Biochemist: The target is a bacterial anti-sigma factor antagonist: MENKLKVKVSLIDDKICVLTIFGELTIFSNDFDLFVKEVNAYMKMGIFRFILDLTNLNYIDSSGIGVIIRLATNASKHNTKIITICNNAQVLRIFSVSNIDKILKFVKSVNEGLEFYNNDQGVSQ

The starting antibody Fv, numbered sequentially along each chain, is: VH: QVQLKESGPGLVAPSQSLSITCTVSGFPVSAYYVSWIRQPPGKGLEWLGVITGGGSTYYNSAFLSRLSISKDNSKSQVFLKMNSLQTDDTAIYYCVRFIIIGLDVWGAGTTVTVSS VL: DVLMTQTPLSLPVSLGDQASISCRSSQSLADGFGDLRLEWYLQKPGQSPQLLIYKGSNRASGVPDRFSGSGSGTDFTLKINRVEAEDLGLYYCFQASSRGATFGGGTKLEIK

Predicted structure:
């Protein structure tokens, strides 16, 4: 089903986590709680560089926004931002209404996100 | 201001269908959830279902076979349809905005009476 | 489905009393971050319900500090330190998750 939540995870150089998210990221998504636990586990391991590939995300609710805010807050503690790939007009409207677009860094591809982090001097304090 | 207003038929005969329209203002229905909740006379609140901003629907399992929620984003309207009404479907029906902290804005409700 | 059991069904009080309302869930309401997905609502006579408490213990905007929520896992309590006339009505606990959403059966707070 195109609305079913599916998440692919790639860890690059033990430093950068690429999350590719499909379907809907909502409180009612079947695997939402598992996704939240996995994200939290990466943050507890010290990962703070996340690339969110939302190319195939069809909808996000306030619960999904809350996950992104947690990721962004964690990145901000390390003087960097989370990277987002999104061109879906509805999802971008939701980001705008929620004012989350101001705390995200938007790029066109995963490679651009990797280049951002390779040039970034984010320092854990 | 965020507002929701229900408009329903008032009186419905048993075995017929119920249609209620929720008209919203102050937020885009394409970005927020709208939930339907009812309250039978002298009884508690009963969650019926929800429609997401993306148009996905989730229903209380007790109502799956006879309940349908839909919307028209351009008209800022959400619709409830319930088939095969019986007298115990008599209730106040609410539409409610559902966000991360909960059911934050409630309509005033519309009373539906199922009687011969 | 998540079952929500609320007690007592009726709670008669005198003004100024402390009141305590219990809610129990059939499954843990903690999310993957440890936040509690439990809300309390008040329905005053003749009105639509209004949000009082979210995430188990956070007061909604405009809710007086005499209201407090507590609990963990499957057991939750709403306390009213000094009941006022405006606090009378029906109280409901509520949860929502991938398994659907559920209200407790309600507690009527009323004058003795």
């Amino acid at each position: 089903m195109e609305n079913k939540l599916k998440v692919k995870v790639s860890l690059i150089d033990d430093k950068i986590c690429v999350l590719t998210i499909f379907g809907e990221l909502t409180i009612f998504s079947n695997d939402f709680d598992l996704f939240v636990k996995e994200v939290n586990a990466y943050m507890k391991m010290g990962i703070f560089r996340f690339i969110l590939d939302l190319t195939n995300l069809n909808y996000i609710d306030s619960s999904g926004i809350g996950v992104i805010i947690r990721l962004a807050t964690n990145a901000s503690k390390h003087n960097t931002k989370i990277i987002t790939i999104c061109n879906n007009a509805q999802v971008l409207r939701i980001f705008s209404v929620s004012n989350i677009d101001k705390i995200l860094k938007f790029v066109k591809s995963v490679n651009e996100g990797l280049e951002f982090y390779n040039n970034d001097q984010g320092v854990s304090q | 201001q965020v507002q929701l207003k229900e408009s329903g038929p008032g009186l419905v005969a048993p075995s017929q269908s119920l249609s209620i329209t929720c008209t919203v203002s102050g937020f885009p229905v394409s970005a927020y959830y709208v939930s339907w909740i009812r309250q039978p006379p002298g009884k508690g609140l009963e969650w019926l279902g929800v429609i997401t901003g993306g148009g996905s629907t989730y229903y209380n399992s007790a109502f799956l076979s006879r309940l349908s929620i839909s919307k028209d984003n351009s008209k800022s309207q959400v619709f409830l349809k319930m088939n095969s009404l019986q007298t115990d479907d008599t209730a106040i029906y609410y539409c409610v905005r559902f966000i991360i902290i909960g059911l934050d804005v409630w309509g005033a409700g519309t009373t539906v009476t199922v009687s011969s | 489905d998540v079952l929500m059991t609320q007690t007592p069904l009726s709670l008669p009080v005198s003004l100024g009393d402390q009141a305590s309302i219990s809610c129990r869930s059939s499954q843990s309401l903690a999310d993957g971050f440890g936040d509690l997905r439990l809300e309390w609502y008040l329905q005053k006579p003749g009105q639509s319900p209004q949000l009082l408490i979210y995430k188990g213990s956070n007061r909604a905007s405009g809710v007086p500090d005499r209201f407090s929520g507590s609990g963990s896992g499957t057991d939750f309590t709403l306390k009213i330190n000094r009941v006022e006339a405006e606090d009378l009505g029906l109280y409901y606990c509520f949860q929502a998750s991938s398994r659907g959403a559920t209200f407790g059966g309600g507690t009527k707070l009323e004058i003795k």

Structural biologist: Every structure and outcome here reflects a computer prediction of the interface rather than a laboratory measurement.

Biochemist: What's the predicted binding outcome of H:Y58N + L:F33N, in the heavy and light chains respectively?

Structural biologist: A reduction. The mutations replace aromatics in CDR-H2 and CDR-L1, but neither design docks convincingly, so contacts cannot explain it. The starting design remains our template.

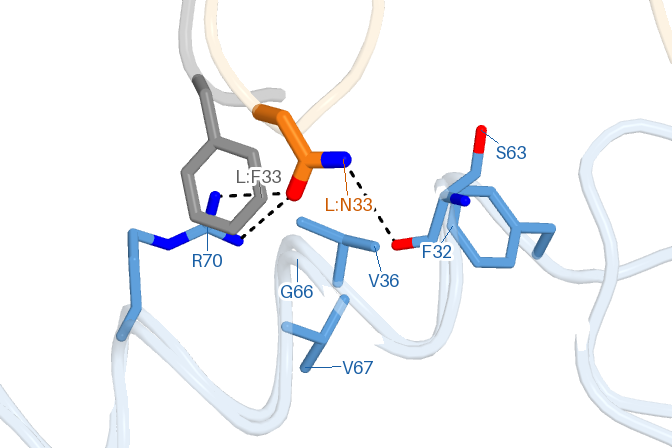
L:F33N near target F32, V36 and R70, with the old binder overlaid on the new pose, the old side chain gray, the new orange and the target blue. Here and below, any dashes link polar atoms that lie close in one sampled model; the text counts only contacts that most of the models share.

Biochemist: Is predicted binding lower or higher after H:Y33H?

Structural biologist: Much higher. The pose is now well defined, with this CDR-H1 histidine resting against target T26, F28 and D61 and hydrogen bonding to D61. A compact ring with polar nitrogens plausibly suits that mixed aromatic and acidic patch. This becomes the template.

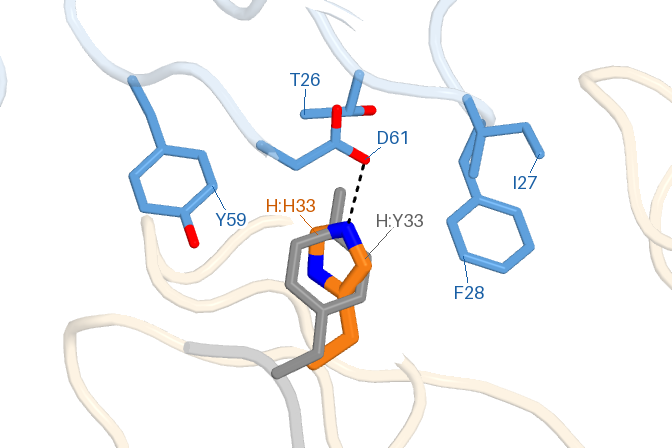
H:Y33H with target T26, F28 and D61.

Biochemist: Is H:G54L + L:A96L expected to be beneficial, detrimental or neutral?

Structural biologist: Detrimental. In CDR-H2, H:L54 leans on target E24 and Y59, which glycine only grazed. In CDR-L3, L:L96 adds target I27 to alanine's F28 contact. Although the H:G53 backbone gains a hydrogen bond to target Y59, those from H:S56 to N3 and L:S98 to I27 disappear, as does H:H33's contact with T26. The added bulk may displace neighbours.

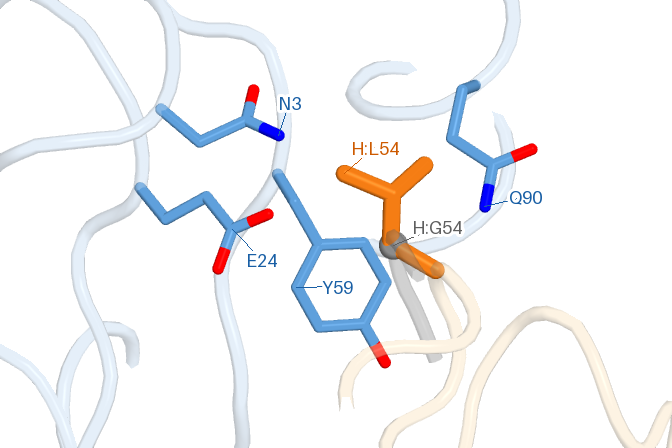
H:G54L with target N3, E24 and Y59.

Biochemist: Is complex formation predicted to be favoured or disfavoured by L:R99K?

Structural biologist: Neither. This CDR-L3 position makes no lasting contact with the target as arginine or lysine, and the charge is conserved. Arginine stays.

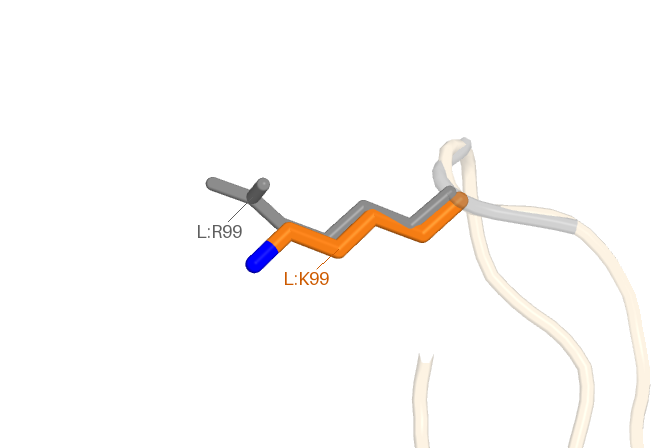
L:R99K, with no target residue close enough to draw.

Biochemist: Give me a call on L:F33D + L:R37K: keep, cut or indifferent?

Structural biologist: Cut; predicted binding worsens sharply. In CDR-L1, L:F33 lies across target V36, N40, M43, V67 and R70. Aspartate reaches only R70, forming a salt bridge while L:D35 loses its own to that residue. L:K37 retains arginine's salt bridge to target D33 but not its packing against I27 and F32. Both mutations give up nonpolar contact, so either could be responsible.

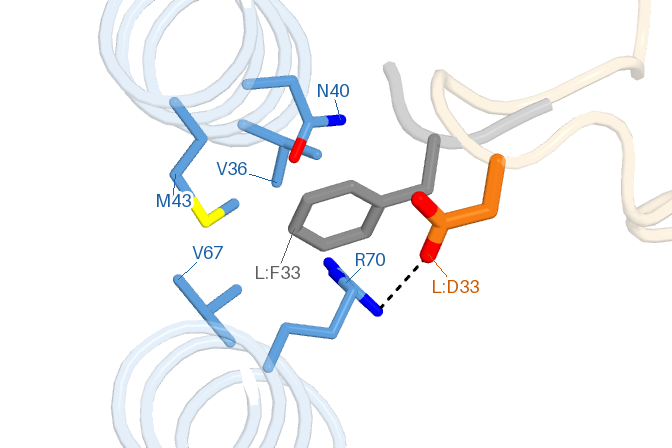
L:F33D with target V36, N40, M43, V67 and R70.

Biochemist: What does the model predict for L:F33K alone?

Structural biologist: A reduction in binding. Lysine touches only target R70, putting like charges together, and the L:D35 salt bridge goes again. Neither charged replacement covers the largely greasy helical surface, which suggests that the ring's packing is what matters. Phenylalanine stays.

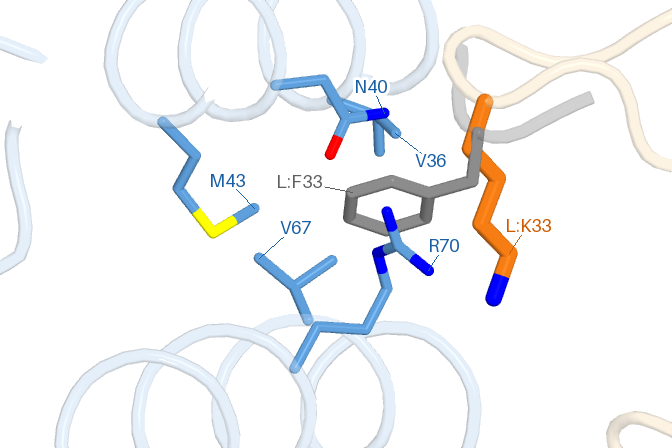
L:F33K with target V36, M43, V67 and R70.

Biochemist: Does H:T52A + H:F98A lower or raise predicted binding?

Structural biologist: It lowers it. In CDR-H2, H:A52 touches target Y59 but lacks the hydroxyl that bonded to E24. In CDR-H3, H:A98 no longer reaches target F28, and H:I100 also slips off S63. H:W47 picks up F28, apparently without making up for these losses.

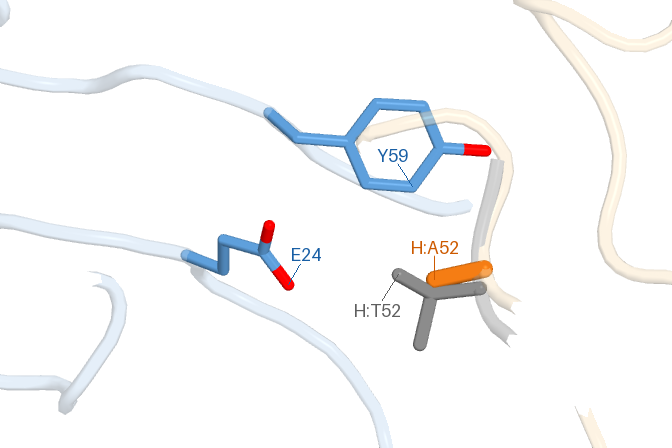
H:T52A with target E24 and Y59.

Biochemist: Choose one predicted label for H:T52L + H:I100P: beneficial, detrimental or neutral.

Structural biologist: Detrimental. H:L52 trades the hydrogen bond to target E24 for packing against T26 and F28, both of which H:H33 loses. In CDR-H3, proline still touches target S62 but loses S63 and the backbone hydrogen bond to S62, perhaps because it has no amide hydrogen. L:R37 also leaves target F32. Both H:T52 replacements forfeit the E24 bond, though neither is tested alone.

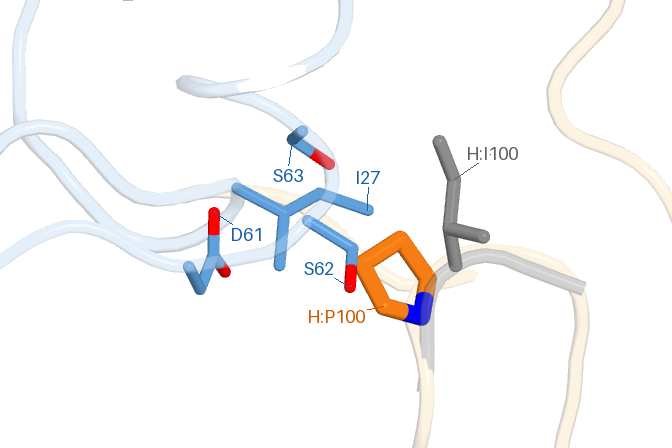
H:I100P with target I27, D61, S62 and S63.

Biochemist: Does the model favour or disfavour the complex with L:G32N + L:D35N?

Structural biologist: It disfavours it. In CDR-L1, L:N32 preserves glycine's backbone hydrogen bond to target N40, adds one to the D33 backbone and touches K37. However, neutral L:N35 only brushes target R70, where aspartate formed a salt bridge. Losing that charge pair is a plausible cause, though the mutations aren't separated.

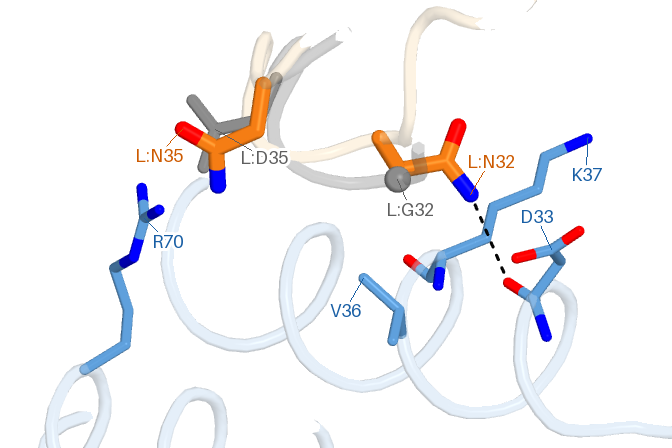
L:G32N + L:D35N with target D33, K37 and R70.

Biochemist: Keep, cut or indifferent for H:Y32L?

Structural biologist: Indifferent; predicted binding is flat. Tyrosine and leucine both just skim target Y59 from CDR-H1, so the ring seems to contribute little. The template still carries only H:Y33H.

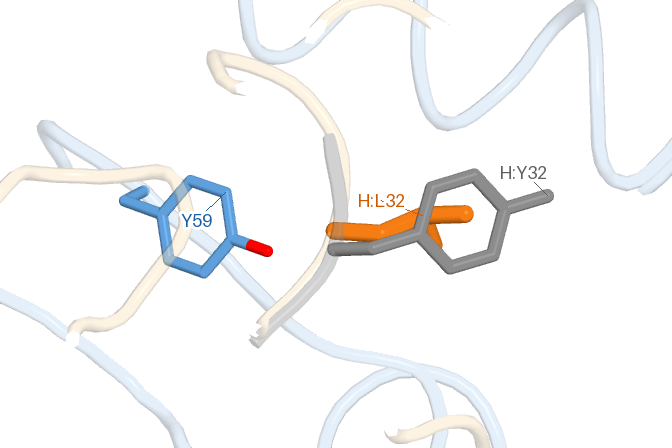
H:Y32L with target Y59.

Biochemist: What's the expected binding outcome of H:Y58K?

Structural biologist: No meaningful shift. Lysine lies against target F28 as tyrosine does, presumably using its hydrocarbon stem. It adds a hydrogen bond to target N30 without evident benefit, so tyrosine stays.

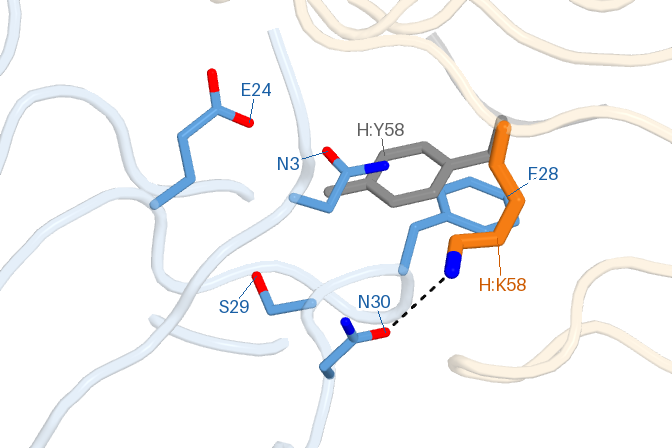
H:Y58K with target F28, S29 and N30.

Biochemist: Is computed binding lower or higher after H:Y32G + H:I99E?

Structural biologist: Higher. Two glancing contacts become hydrogen bonds: the H:G32 backbone to target Y59, and H:E99, in CDR-H3, to target S62. Glycine may let its loop settle closer, and a carboxylate suits serine better than isoleucine does. Neither can be credited alone, and both enter the template.

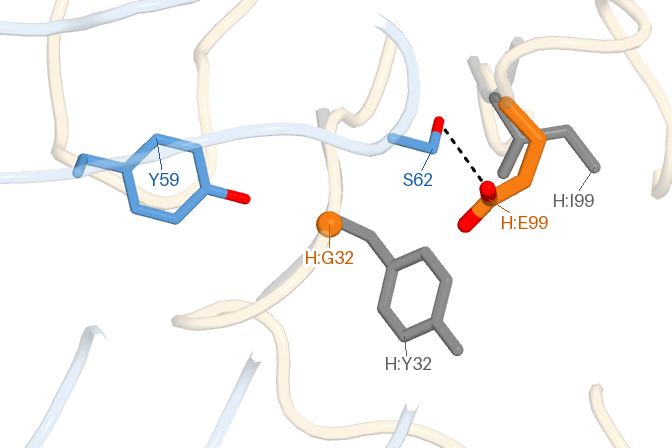
H:Y32G + H:I99E with target Y59 and S62.

Biochemist: Would the model label H:A31L beneficial, detrimental or neutral?

Structural biologist: Beneficial. This CDR-H1 position keeps its backbone hydrogen bond to target Y59, while leucine extends to helical residues R93 and I94, beyond alanine's reach. Covering isoleucine and arginine's nonpolar stem probably explains the gain. It joins the template.

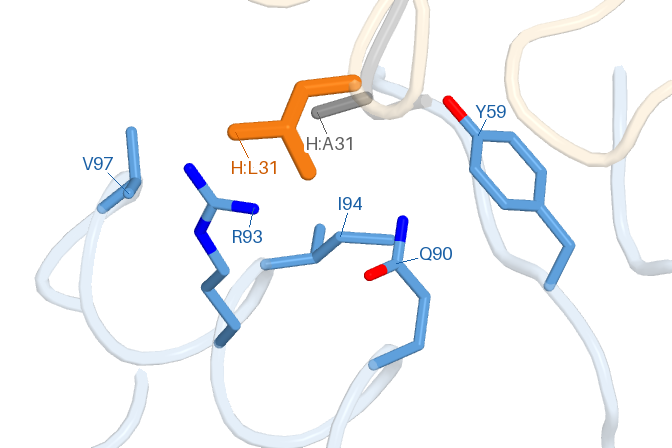
H:A31L with target Y59, R93 and I94.

Biochemist: Is complex formation expected to be favoured or disfavoured by L:S98E?

Structural biologist: Neither. Serine in CDR-L3 sits against target N30. Glutamate hydrogen bonds to the backbone of target F32 and D33, its own backbone pairs with I27, and L:G32 gains a bond to D33. But it also presses against target D31, and repulsion between the acids may cancel the gains. Serine stays.

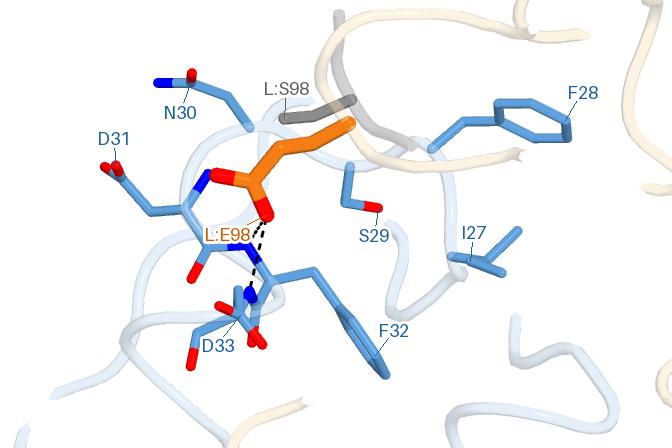
L:S98E with target I27, N30, D31, F32 and D33.

Biochemist: What's your call on H:G53N + H:Y58F?

Structural biologist: Cut; predicted binding falls steeply. H:F58 maintains tyrosine's contact with target F28. In CDR-H2, where glycine grazed target Y59, H:N53 bonds to the I60 backbone, but H:L31 and H:G32 both lose their backbone bonds to Y59. Since H:Y58 tolerates even lysine, I suspect crowding by the asparagine, though it isn't tested alone.

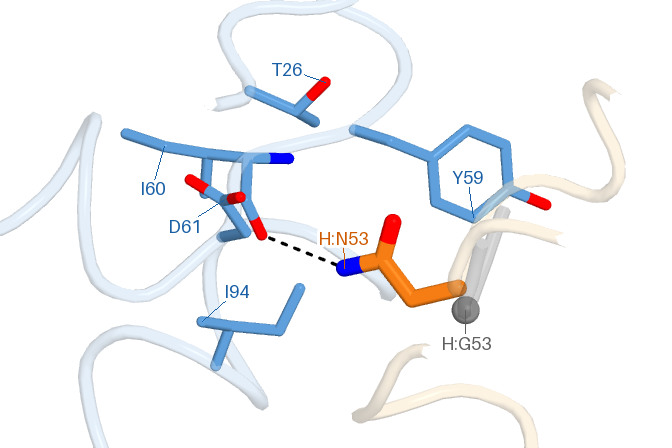
H:G53N with target T26, Y59, I60 and D61.

Biochemist: And the predicted outcome of H:S56N + H:I100Q?

Structural biologist: An improvement. In CDR-H2, H:N56 keeps serine's hydrogen bond to target E24, adds one to the N3 backbone and nestles against both residues. H:Q100 preserves isoleucine's packing and backbone bond with target S62, while H:F98 loses contact with I27. The visible gains lie with the longer amide at H:N56, but glutamine may contribute. Both are carried forward.

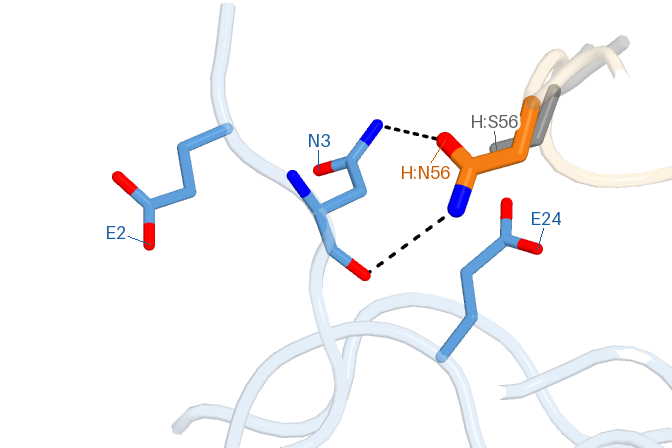
H:S56N with target E2, N3 and E24.

Biochemist: Which design comes out best overall?

Structural biologist: That one, carrying H:A31L + H:Y32G + H:Y33H + H:S56N + H:I99E + H:I100Q and an unchanged light chain. It has a confidently modelled interface and is predicted to bind far better than the starting design.

Its sequence is: VH: QVQLKESGPGLVAPSQSLSITCTVSGFPVSLGHVSWIRQPPGKGLEWLGVITGGGNTYYNSAFLSRLSISKDNSKSQVFLKMNSLQTDDTAIYYCVRFEQIGLDVWGAGTTVTVSS VL: DVLMTQTPLSLPVSLGDQASISCRSSQSLADGFGDLRLEWYLQKPGQSPQLLIYKGSNRASGVPDRFSGSGSGTDFTLKINRVEAEDLGLYYCFQASSRGATFGGGTKLEIK

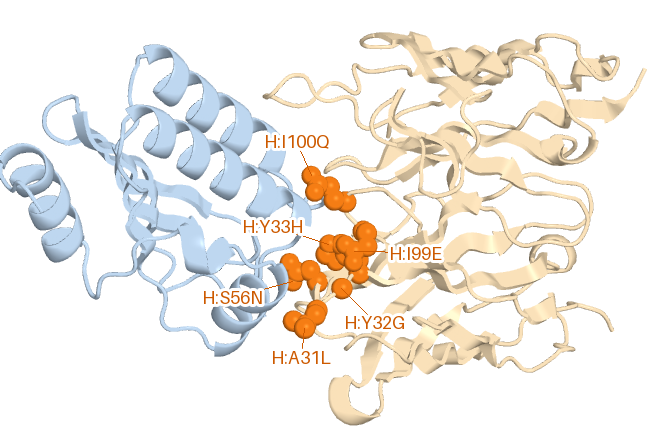
The final complex, with the target pale blue, the binder pale orange and side chains that differ from the start as orange spheres.

Biochemist: So what does this target want from a binder?

Structural biologist: The predictions favour histidine at H:33, meeting target T26, F28 and D61, with H:V50, H:Y58, H:F98 and L:A96 also surrounding F28. They favour a hydrophobic side chain at H:31 for target R93 and I94, and backbone access to Y59 from H:L31 and H:G32. Polar partners suit target E24 and N3, supplied by H:T52 and H:N56, while S62 takes a backbone bond from H:Q100.

On the light chain, they favour an aromatic at L:33 over target V36, M43 and V67, with acidic L:D35 paired to R70 and basic L:R37 to D33.

They argue against either charge at L:33. Less certainly, because those mutations come in pairs, they argue against enlarging H:G53, H:G54 or L:A96, trimming H:F98, placing proline at H:100, or removing the H:T52 hydroxyl or L:D35 charge. New contacts tend to help when the existing hydrogen bonds and salt bridges survive.